Mutating a nanobody against a Pantoea cupin protein

The surface covered by this nanobody, on a cupin domain-containing protein from Pantoea, was a patch of strands bordered by loops, mixing aromatic, aliphatic and charged side chains. All structures were models, and whether a mutation strengthened, weakened or preserved binding was decided by computation, without measurement.

Target sequence: MKPVLFTAQQQQDLSPWEPIASPLSEPCSMHRAAETEIAQYPGTSMGIWDCTPGIWRRGLMQREYCYFLSGHCFFTPDGGETLEIKAGDSIFFPQQTHGTWDVRETVRKAFFIMGDQPV

Starting nanobody sequence: QVQLVQSGGGLVQAGGSLRLSCAASVRTFSDYLLGWYRQAPGKQRELVADILSDTTASYADSGKGRFTISRDNAKNTVYLQMNRLKPEDTAVYYCHAEFTNKIGESAWGQGTQVTVSS

Modelled complex:
Amino acid sequence: MKPVLFTAQQQQDLSPWEPIASPLSEPCSMHRAAETEIAQYPGTSMGIWDCTPGIWRRGLMQREYCYFLSGHCFFTPDGGETLEIKAGDSIFFPQQTHGTWDVRETVRKAFFIMGDQPV
Amino acid sequence: QVQLVQSGGGLVQAGGSLRLSCAASVRTFSDYLLGWYRQAPGKQRELVADILSDTTASYADSGKGRFTISRDNAKNTVYLQMNRLKPEDTAVYYCHAEFTNKIGESAWGQGTQVTVSS
Repeated sequence: MKPVLFTAQQQQDLSPWEPIASPLSEPCSMHRAAETEIAQYPGTSMGIWDCTPGIWRRGLMQREYCYFLSGHCFFTPDGGETLEIKAGDSIFFPQQTHGTWDVRETVRKAFFIMGDQPV
Repeated sequence: QVQLVQSGGGLVQAGGSLRLSCAASVRTFSDYLLGWYRQAPGKQRELVADILSDTTASYADSGKGRFTISRDNAKNTVYLQMNRLKPEDTAVYYCHAEFTNKIGESAWGQGTQVTVSS
């Protein structure tokens, strides 16, 4: 098993901007990503993700760690307290997190999506 | 990829009820955030309800207390039960599925007209 390097050059190979799938505001947030899968661990990936301002719904079935490189946003889990996130902050999402993003300034985050335990 | 086929809808008197259905052609239906949206003439599409699991449903204020979203993973189907319908609920209703394990993978149903007469 070898380390997987995700180079700065690979991180610049971002997908086209696309609208967020579950928007609550206008104009709709746009997002893009550069991502690499970790083939030895099914469902596991790491990447860079950008999102423009807007309010939108998010459901995460997998655990995810994020480190925010830039921007300003809030995440409110359903039934929970609103979390303010700024550049330099990290957040961990447990499985089955359901909530609302409120992006105030375009964010860039590094993410690590953890695949489920053995399937 | 994901194909969503809607059924239900139609014309109903104010105070009545309808149940919308949306069937998906996927093997991993439980991996999708499912939702119902609506769009009235001249308005933007708006969220009505969404559901991640049987215990994690959320509702827009416009339908809270009257609408219930549910999912049947064995039948790959999501439902919207709409009770005490009002003329203001008149819209085209769309089901939506977003893959939770990869941002940007989503699909819309074809739309179902709901018309509530006063």

Residues were numbered sequentially along each chain, without an antibody numbering scheme. At the start, the nanobody's framework and CDR3 met the target loop from A21 to E26, its CDR1 and CDR2 lay around target R57 to M61 and H98, and CDR3 reached on to target H31, W49 and Q62. Every mutation was in the nanobody, and each trial built on the current lead, initially the starting design.

Trial 1. For predicted binding, D31L+N101L+I103E was harmful. In CDR1, D31 had grazed target M61, while in CDR3, N101 had rested on target Q62 and I103 on target H31, W49 and R58. The variant had no reliable pose. A charge in place of isoleucine may have suited that partly aromatic patch poorly.

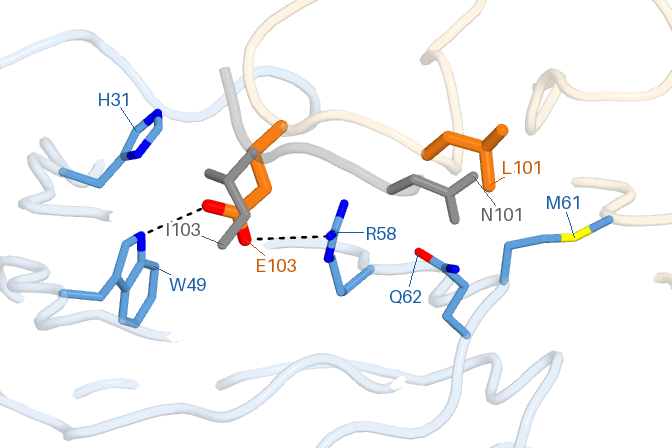
I103E and N101L are shown near target H31, W49, R58, M61 and Q62, with old side chains gray, new ones orange and target residues blue. Dashes in these pictures mark polar contacts in a single prediction; the text counts only contacts that most of the models share.

Trial 2. Variant I51D+L52F+N101R was predicted to lower affinity. In CDR2, I51 had only brushed target H98, but L52 had nestled among target G59, M61, Q96 and H98. No dependable complex emerged, so crowding by phenylalanine could not be separated from the effects of the new charges.

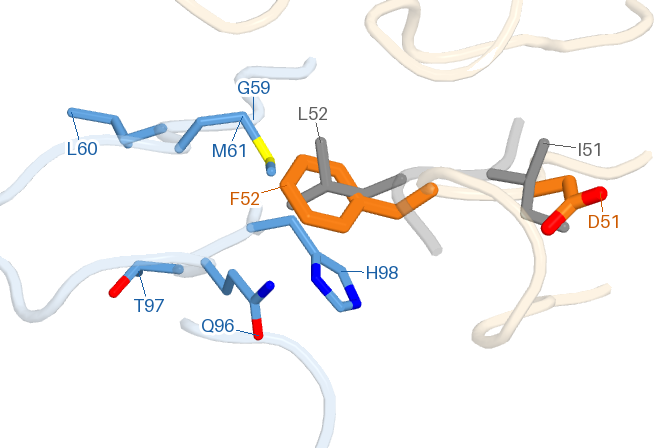
L52F and I51D are shown near target G59, M61, Q96 and H98.

Trial 3. Modelled with the target, I51A+L52V+N101S seemed a weaker binder. The same positions received smaller side chains, and the pose was again uncertain. Valine may have been too short to reach leucine's partners, though its effect was not isolated.

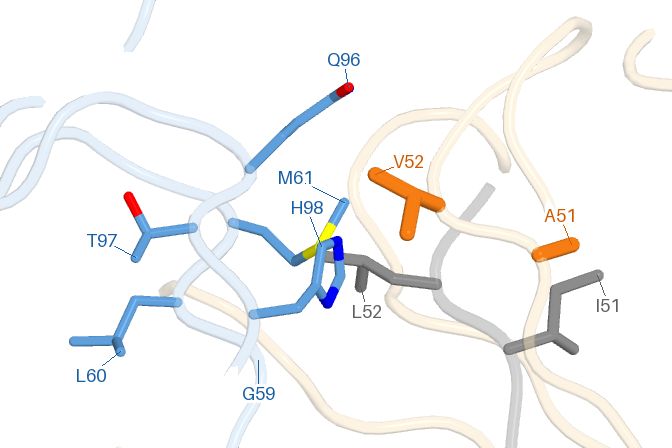
L52V and I51A are shown with target G59, M61, Q96 and H98.

Trial 4. With S106A in place, the target was predicted to be engaged better than by the current lead. This CDR3 position just skimmed target A21 before and after, and nanobody E98 lost its salt bridge to target R58, so the contacts did not explain the gain. The variant became the current lead.

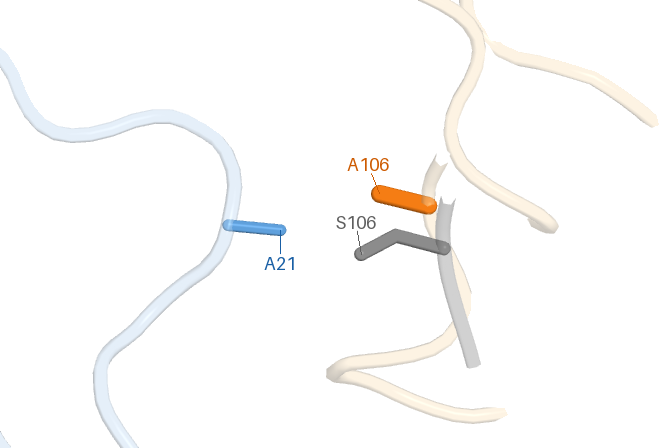
S106A is shown beside target A21.

Trial 5. For computed binding, D50S+S58V+A106T was very harmful. D50 in CDR2 had formed a salt bridge with target R57 and a hydrogen bond with target H98, whereas nanobody S58 and A106 made only glancing contact. The variant could not be placed reliably, and losing the charge opposite the arginine was a plausible cause.

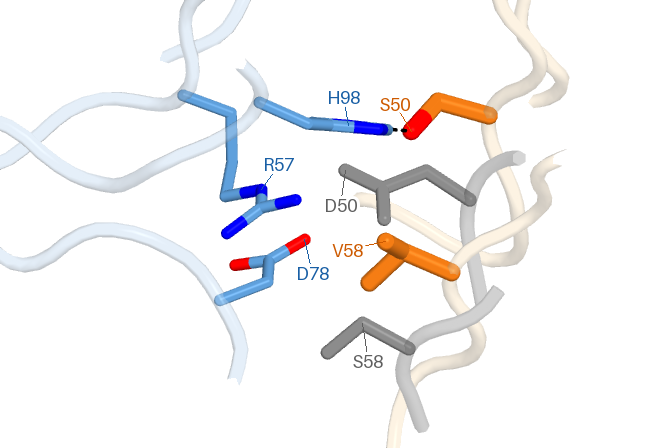
D50S and S58V are shown near target R57, D78 and H98.

Trial 6. Variant I51L+N101I+I103F was predicted to lower affinity sharply. Nanobody I103 had lain against target H31, W49, W56 and R58, and N101 against target Q62. All the replacements were hydrophobic, but without a trustworthy pose, nothing showed which fitted badly.

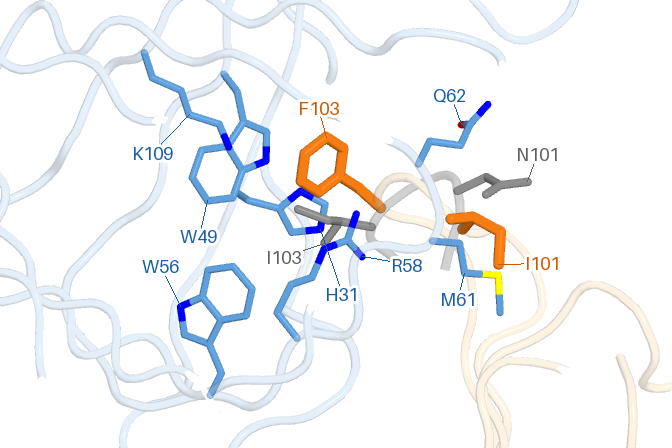
I103F and N101I are shown near target H31, W49, W56, R58 and Q62.

Trial 7. In the model, D50Y+N101H+I103N seemed a far weaker binder, with no settled pose. It removed the charge paired with target R57 and offered a polar amide to target W49 and W56, where isoleucine had been. Either change could have been costly.

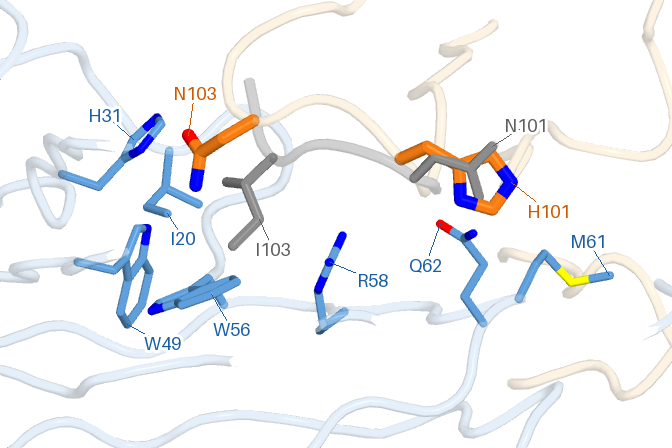
I103N and N101H, laid onto the earlier design's pose, are shown near target H31, W49, W56 and Q62.

Trial 8. With L33F+T56I+I103F in place, predicted engagement was better than the current lead's. In CDR1, L33 had touched target H98, and F33 spread across target R57, R58 and G59 as well. In CDR2, I56 traded a backbone hydrogen bond with target H98 for packing on it and target Q96. F103 kept target H31 and W49, exchanging W56 and R58 for A33 and F111, while nanobody T100 came away from target G59. Broader nonpolar contact probably helped, though no one mutation could claim the credit. All three were carried forward.

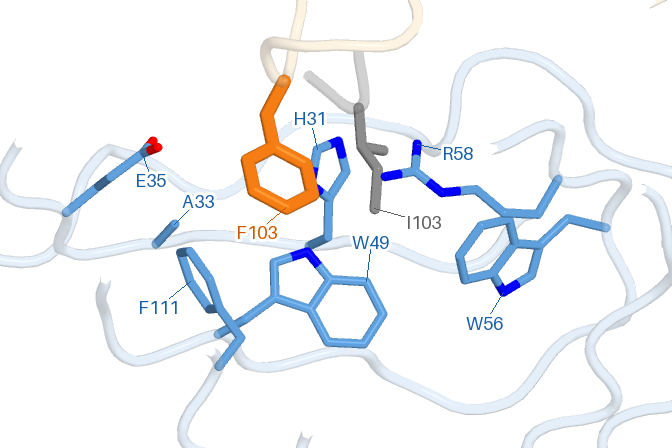
I103F is shown among target H31, A33, W49, W56, R58 and F111.

Trial 9. For predicted binding, T100S was inconsequential. In CDR3, serine kept threonine's contact with target M61 and added hydrogen bonds to the backbone of target G59 and M61. Neighbouring N101 gained packing on target L60 and bonds to the backbone of target M61 and Q62. Such bonds may merely have replaced bonds to water, and the current lead stayed.

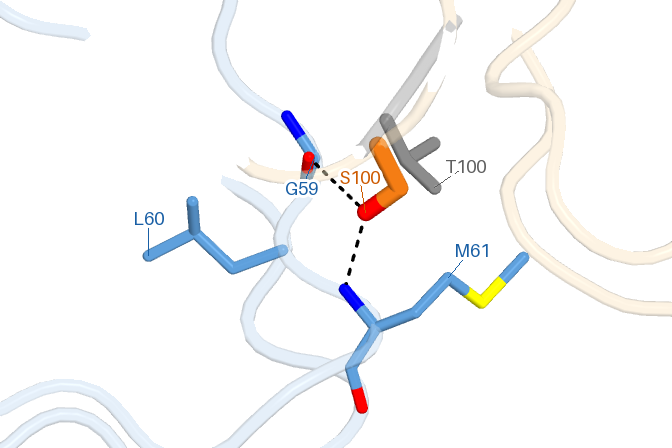
T100S is shown beside target G59, L60 and M61.

Trial 10. Variant L52T+S53G+I56F was predicted to lower affinity greatly, and its pose was unresolved. Nanobody L52 had covered target G59, M61 and Q96, with S53 grazing Q96 and I56 lying on Q96 and H98. Every variant replacing L52 had fared worse, suggesting that leucine fitted well, although other mutations always came along.

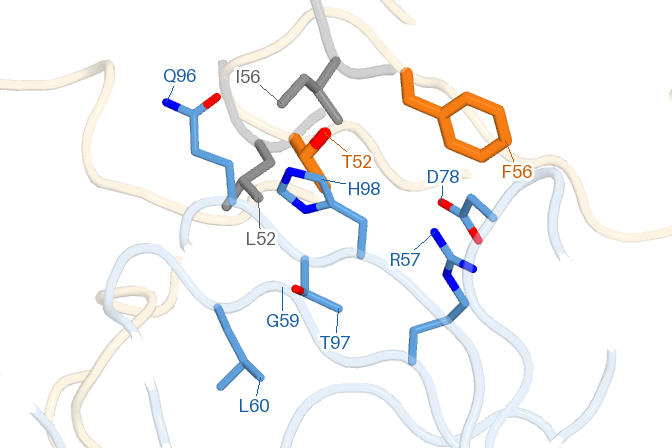
L52T and I56F are shown near target G59, Q96 and H98.

Trial 11. Modelled against the target, F33L+N101L+F103P seemed a much weaker binder and found no convincing pose. It removed the ring lying across target R57 to G59 and the ring against target H31 and W49. Proline could also have distorted CDR3, so the part played by L101 remained unknown.

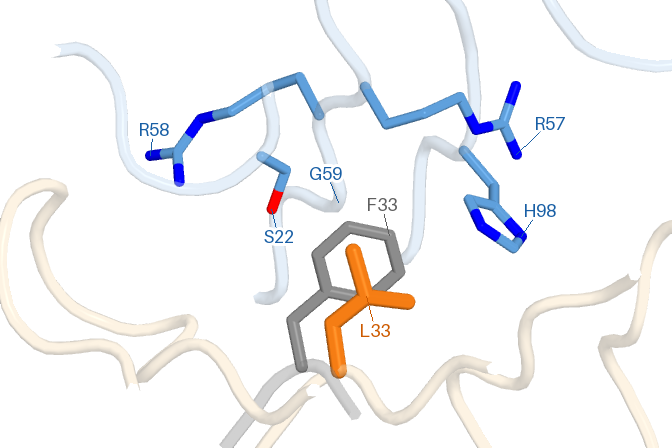
F33L is shown near target R57, R58, G59 and H98.

Trial 12. With D50S+S58D+A106R in place, modelled engagement was far worse than the current lead's. No reliable pose remained. Nanobody D50's salt bridge to target R57 was given up again, and S58, which had hydrogen-bonded to target D78, became a charge likely to repel it. Arginine also added bulk near target A21.

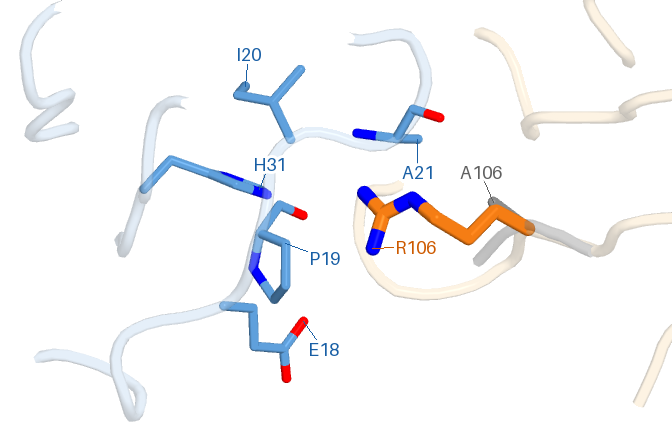
A106R, laid onto the earlier design's pose, is shown near target E18, I20, A21 and H31.

Trial 13. For computed binding, S53A+S58N+G104E made little difference. A53 lightly touched target M61 and Q96, N58 exchanged the bond to target D78 for packing on target R57, and E104 in CDR3 sat near the like charge of target E35. Nanobody N101 gained bonds to the target backbone, while F33 and D50 lost contacts with target H98. Gains and losses perhaps cancelled, and the mutations were dropped.

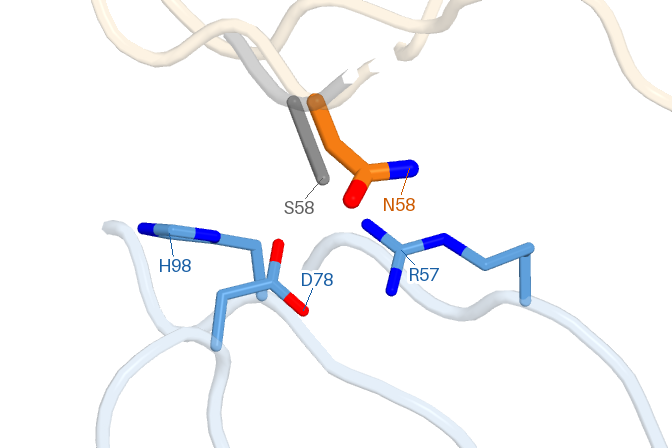
S58N is shown near target R57, D78 and H98.

Trial 14. Variant S58A+T100S+F103I was predicted to roughly preserve affinity. A58 gave up the bond to target D78, S100 made a backbone hydrogen bond with target R58, and I103 settled on target H31, W49, W56 and R58. Position 103 apparently accepted either bulky hydrophobic residue, but the current lead was retained.

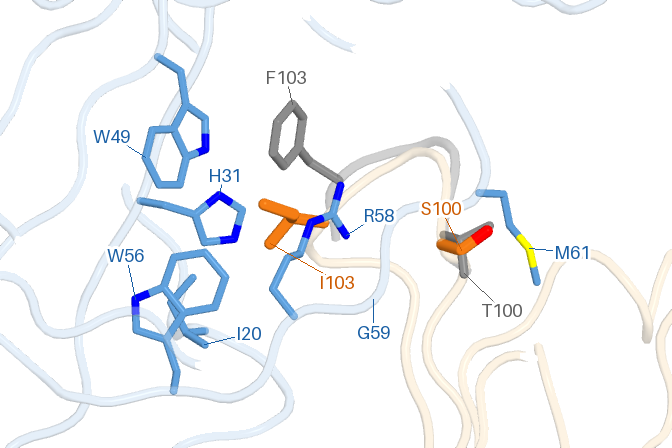
F103I and T100S are shown near target H31, W49, W56, R58 and M61.

Trial 15. In the model, D50Y+I56Y+T100I seemed a far weaker binder and could not be positioned with confidence. Larger side chains replaced those meeting target R57, Q96, H98 and M61. Crowding was possible, and, as in every variant lacking nanobody D50, the charge facing target R57 was gone.

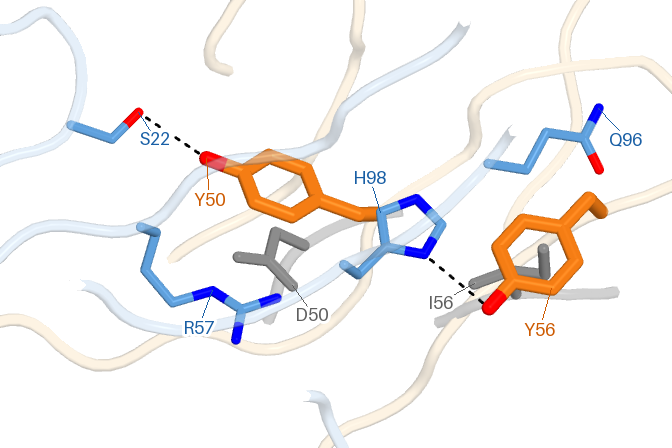
D50Y and I56Y are shown near target R57, Q96 and H98.

Trial 16. With S53T+T100S+N101L in place, the target was predicted to be engaged far better than by the current lead. T53 packed on target M61 and Q96, where serine had only grazed Q96. S100 bonded backbone to backbone with target M61, and L101 added packing on that methionine and a backbone hydrogen bond with target Q62. Nanobody K102 gained a salt bridge to target E35, and F103 gained target I20 and W56. Since T100S alone had been neutral and N101L had appeared in poorer variants, the benefit may have depended on the combination, perhaps through enclosing target M61. This became the current lead.

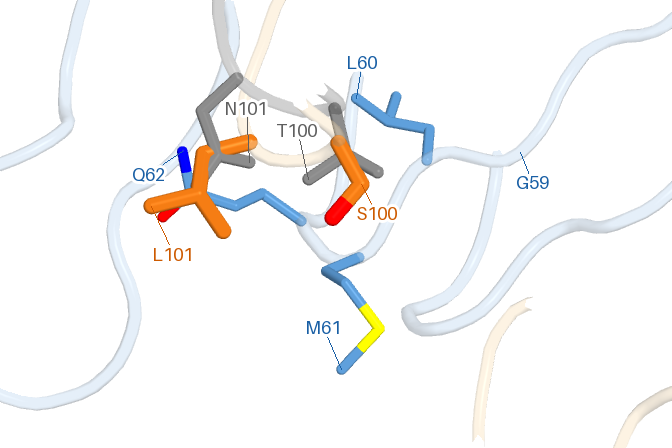
N101L and T100S are shown beside target G59, L60, M61 and Q62.

Trial 17. For predicted binding, F103K was very harmful. Phenylalanine had contacted target I20, H31, W49, W56 and R58, but lysine kept only H31. Nanobody L101 lost its bond to target Q62, and K102 its salt bridge to target E35. This single mutation suggested that hydrophobic bulk here also steadied the neighbouring loop residues.

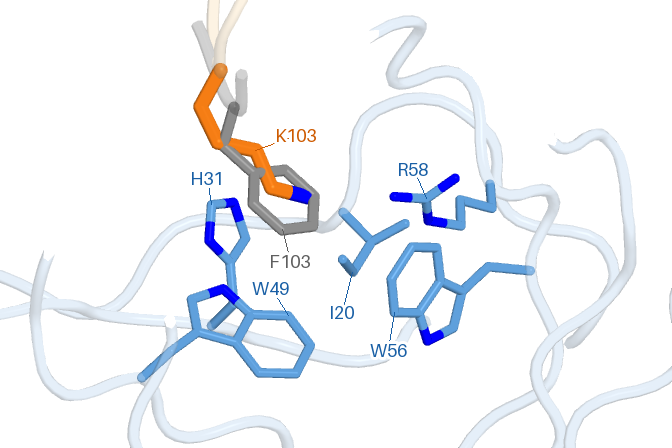
F103K is shown among target I20, H31, W49, W56 and R58.

Trial 18. Variant F33L+A57T+F103P was predicted to lower affinity steeply and had no dependable pose. Nanobody A57 had scarcely reached target H98, so the likelier causes were again the loss of both aromatic rings and the constraint proline placed on CDR3.

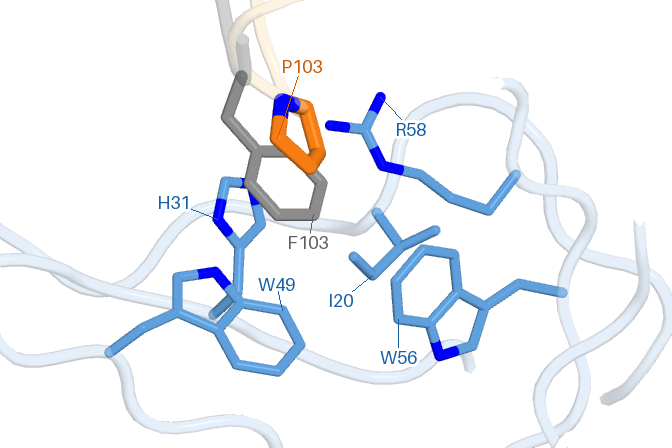
F103P is shown near target I20, H31, W49, W56 and R58.

The best design was that of trial 16, carrying L33F+S53T+T56I+T100S+N101L+I103F+S106A. Its interface was modelled with confidence, and it was predicted to bind far better than the start.

Final nanobody sequence: QVQLVQSGGGLVQAGGSLRLSCAASVRTFSDYFLGWYRQAPGKQRELVADILTDTIASYADSGKGRFTISRDNAKNTVYLQMNRLKPEDTAVYYCHAEFSLKFGEAAWGQGTQVTVSS

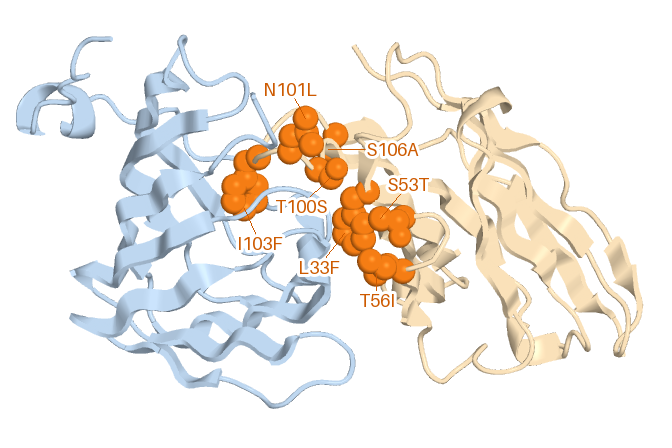
The whole final complex is shown with the target pale blue, the nanobody pale orange and side chains that differ from the start as orange spheres.

For this target, the predictions favored a bulky hydrophobic residue at nanobody position 103, against target H31, W49 and W56. They favored F33 across target R57 to G59, acidic D50 opposite target R57, and L52 and I56 over target Q96 and H98, although evidence for these came from combined mutations. Around target M61 they favored T53, S100 and L101 together, with K102 pairing with target E35 and E37, and they preferred alanine to serine at 106. Nanobody Q44, L47, H96 and E98 held the target loop from A21 to E26 but were never varied. The clearest thing to avoid was lysine at 103. Other polar residues or proline there, and replacements of D50 or L52, appeared only in designs predicted to bind worse.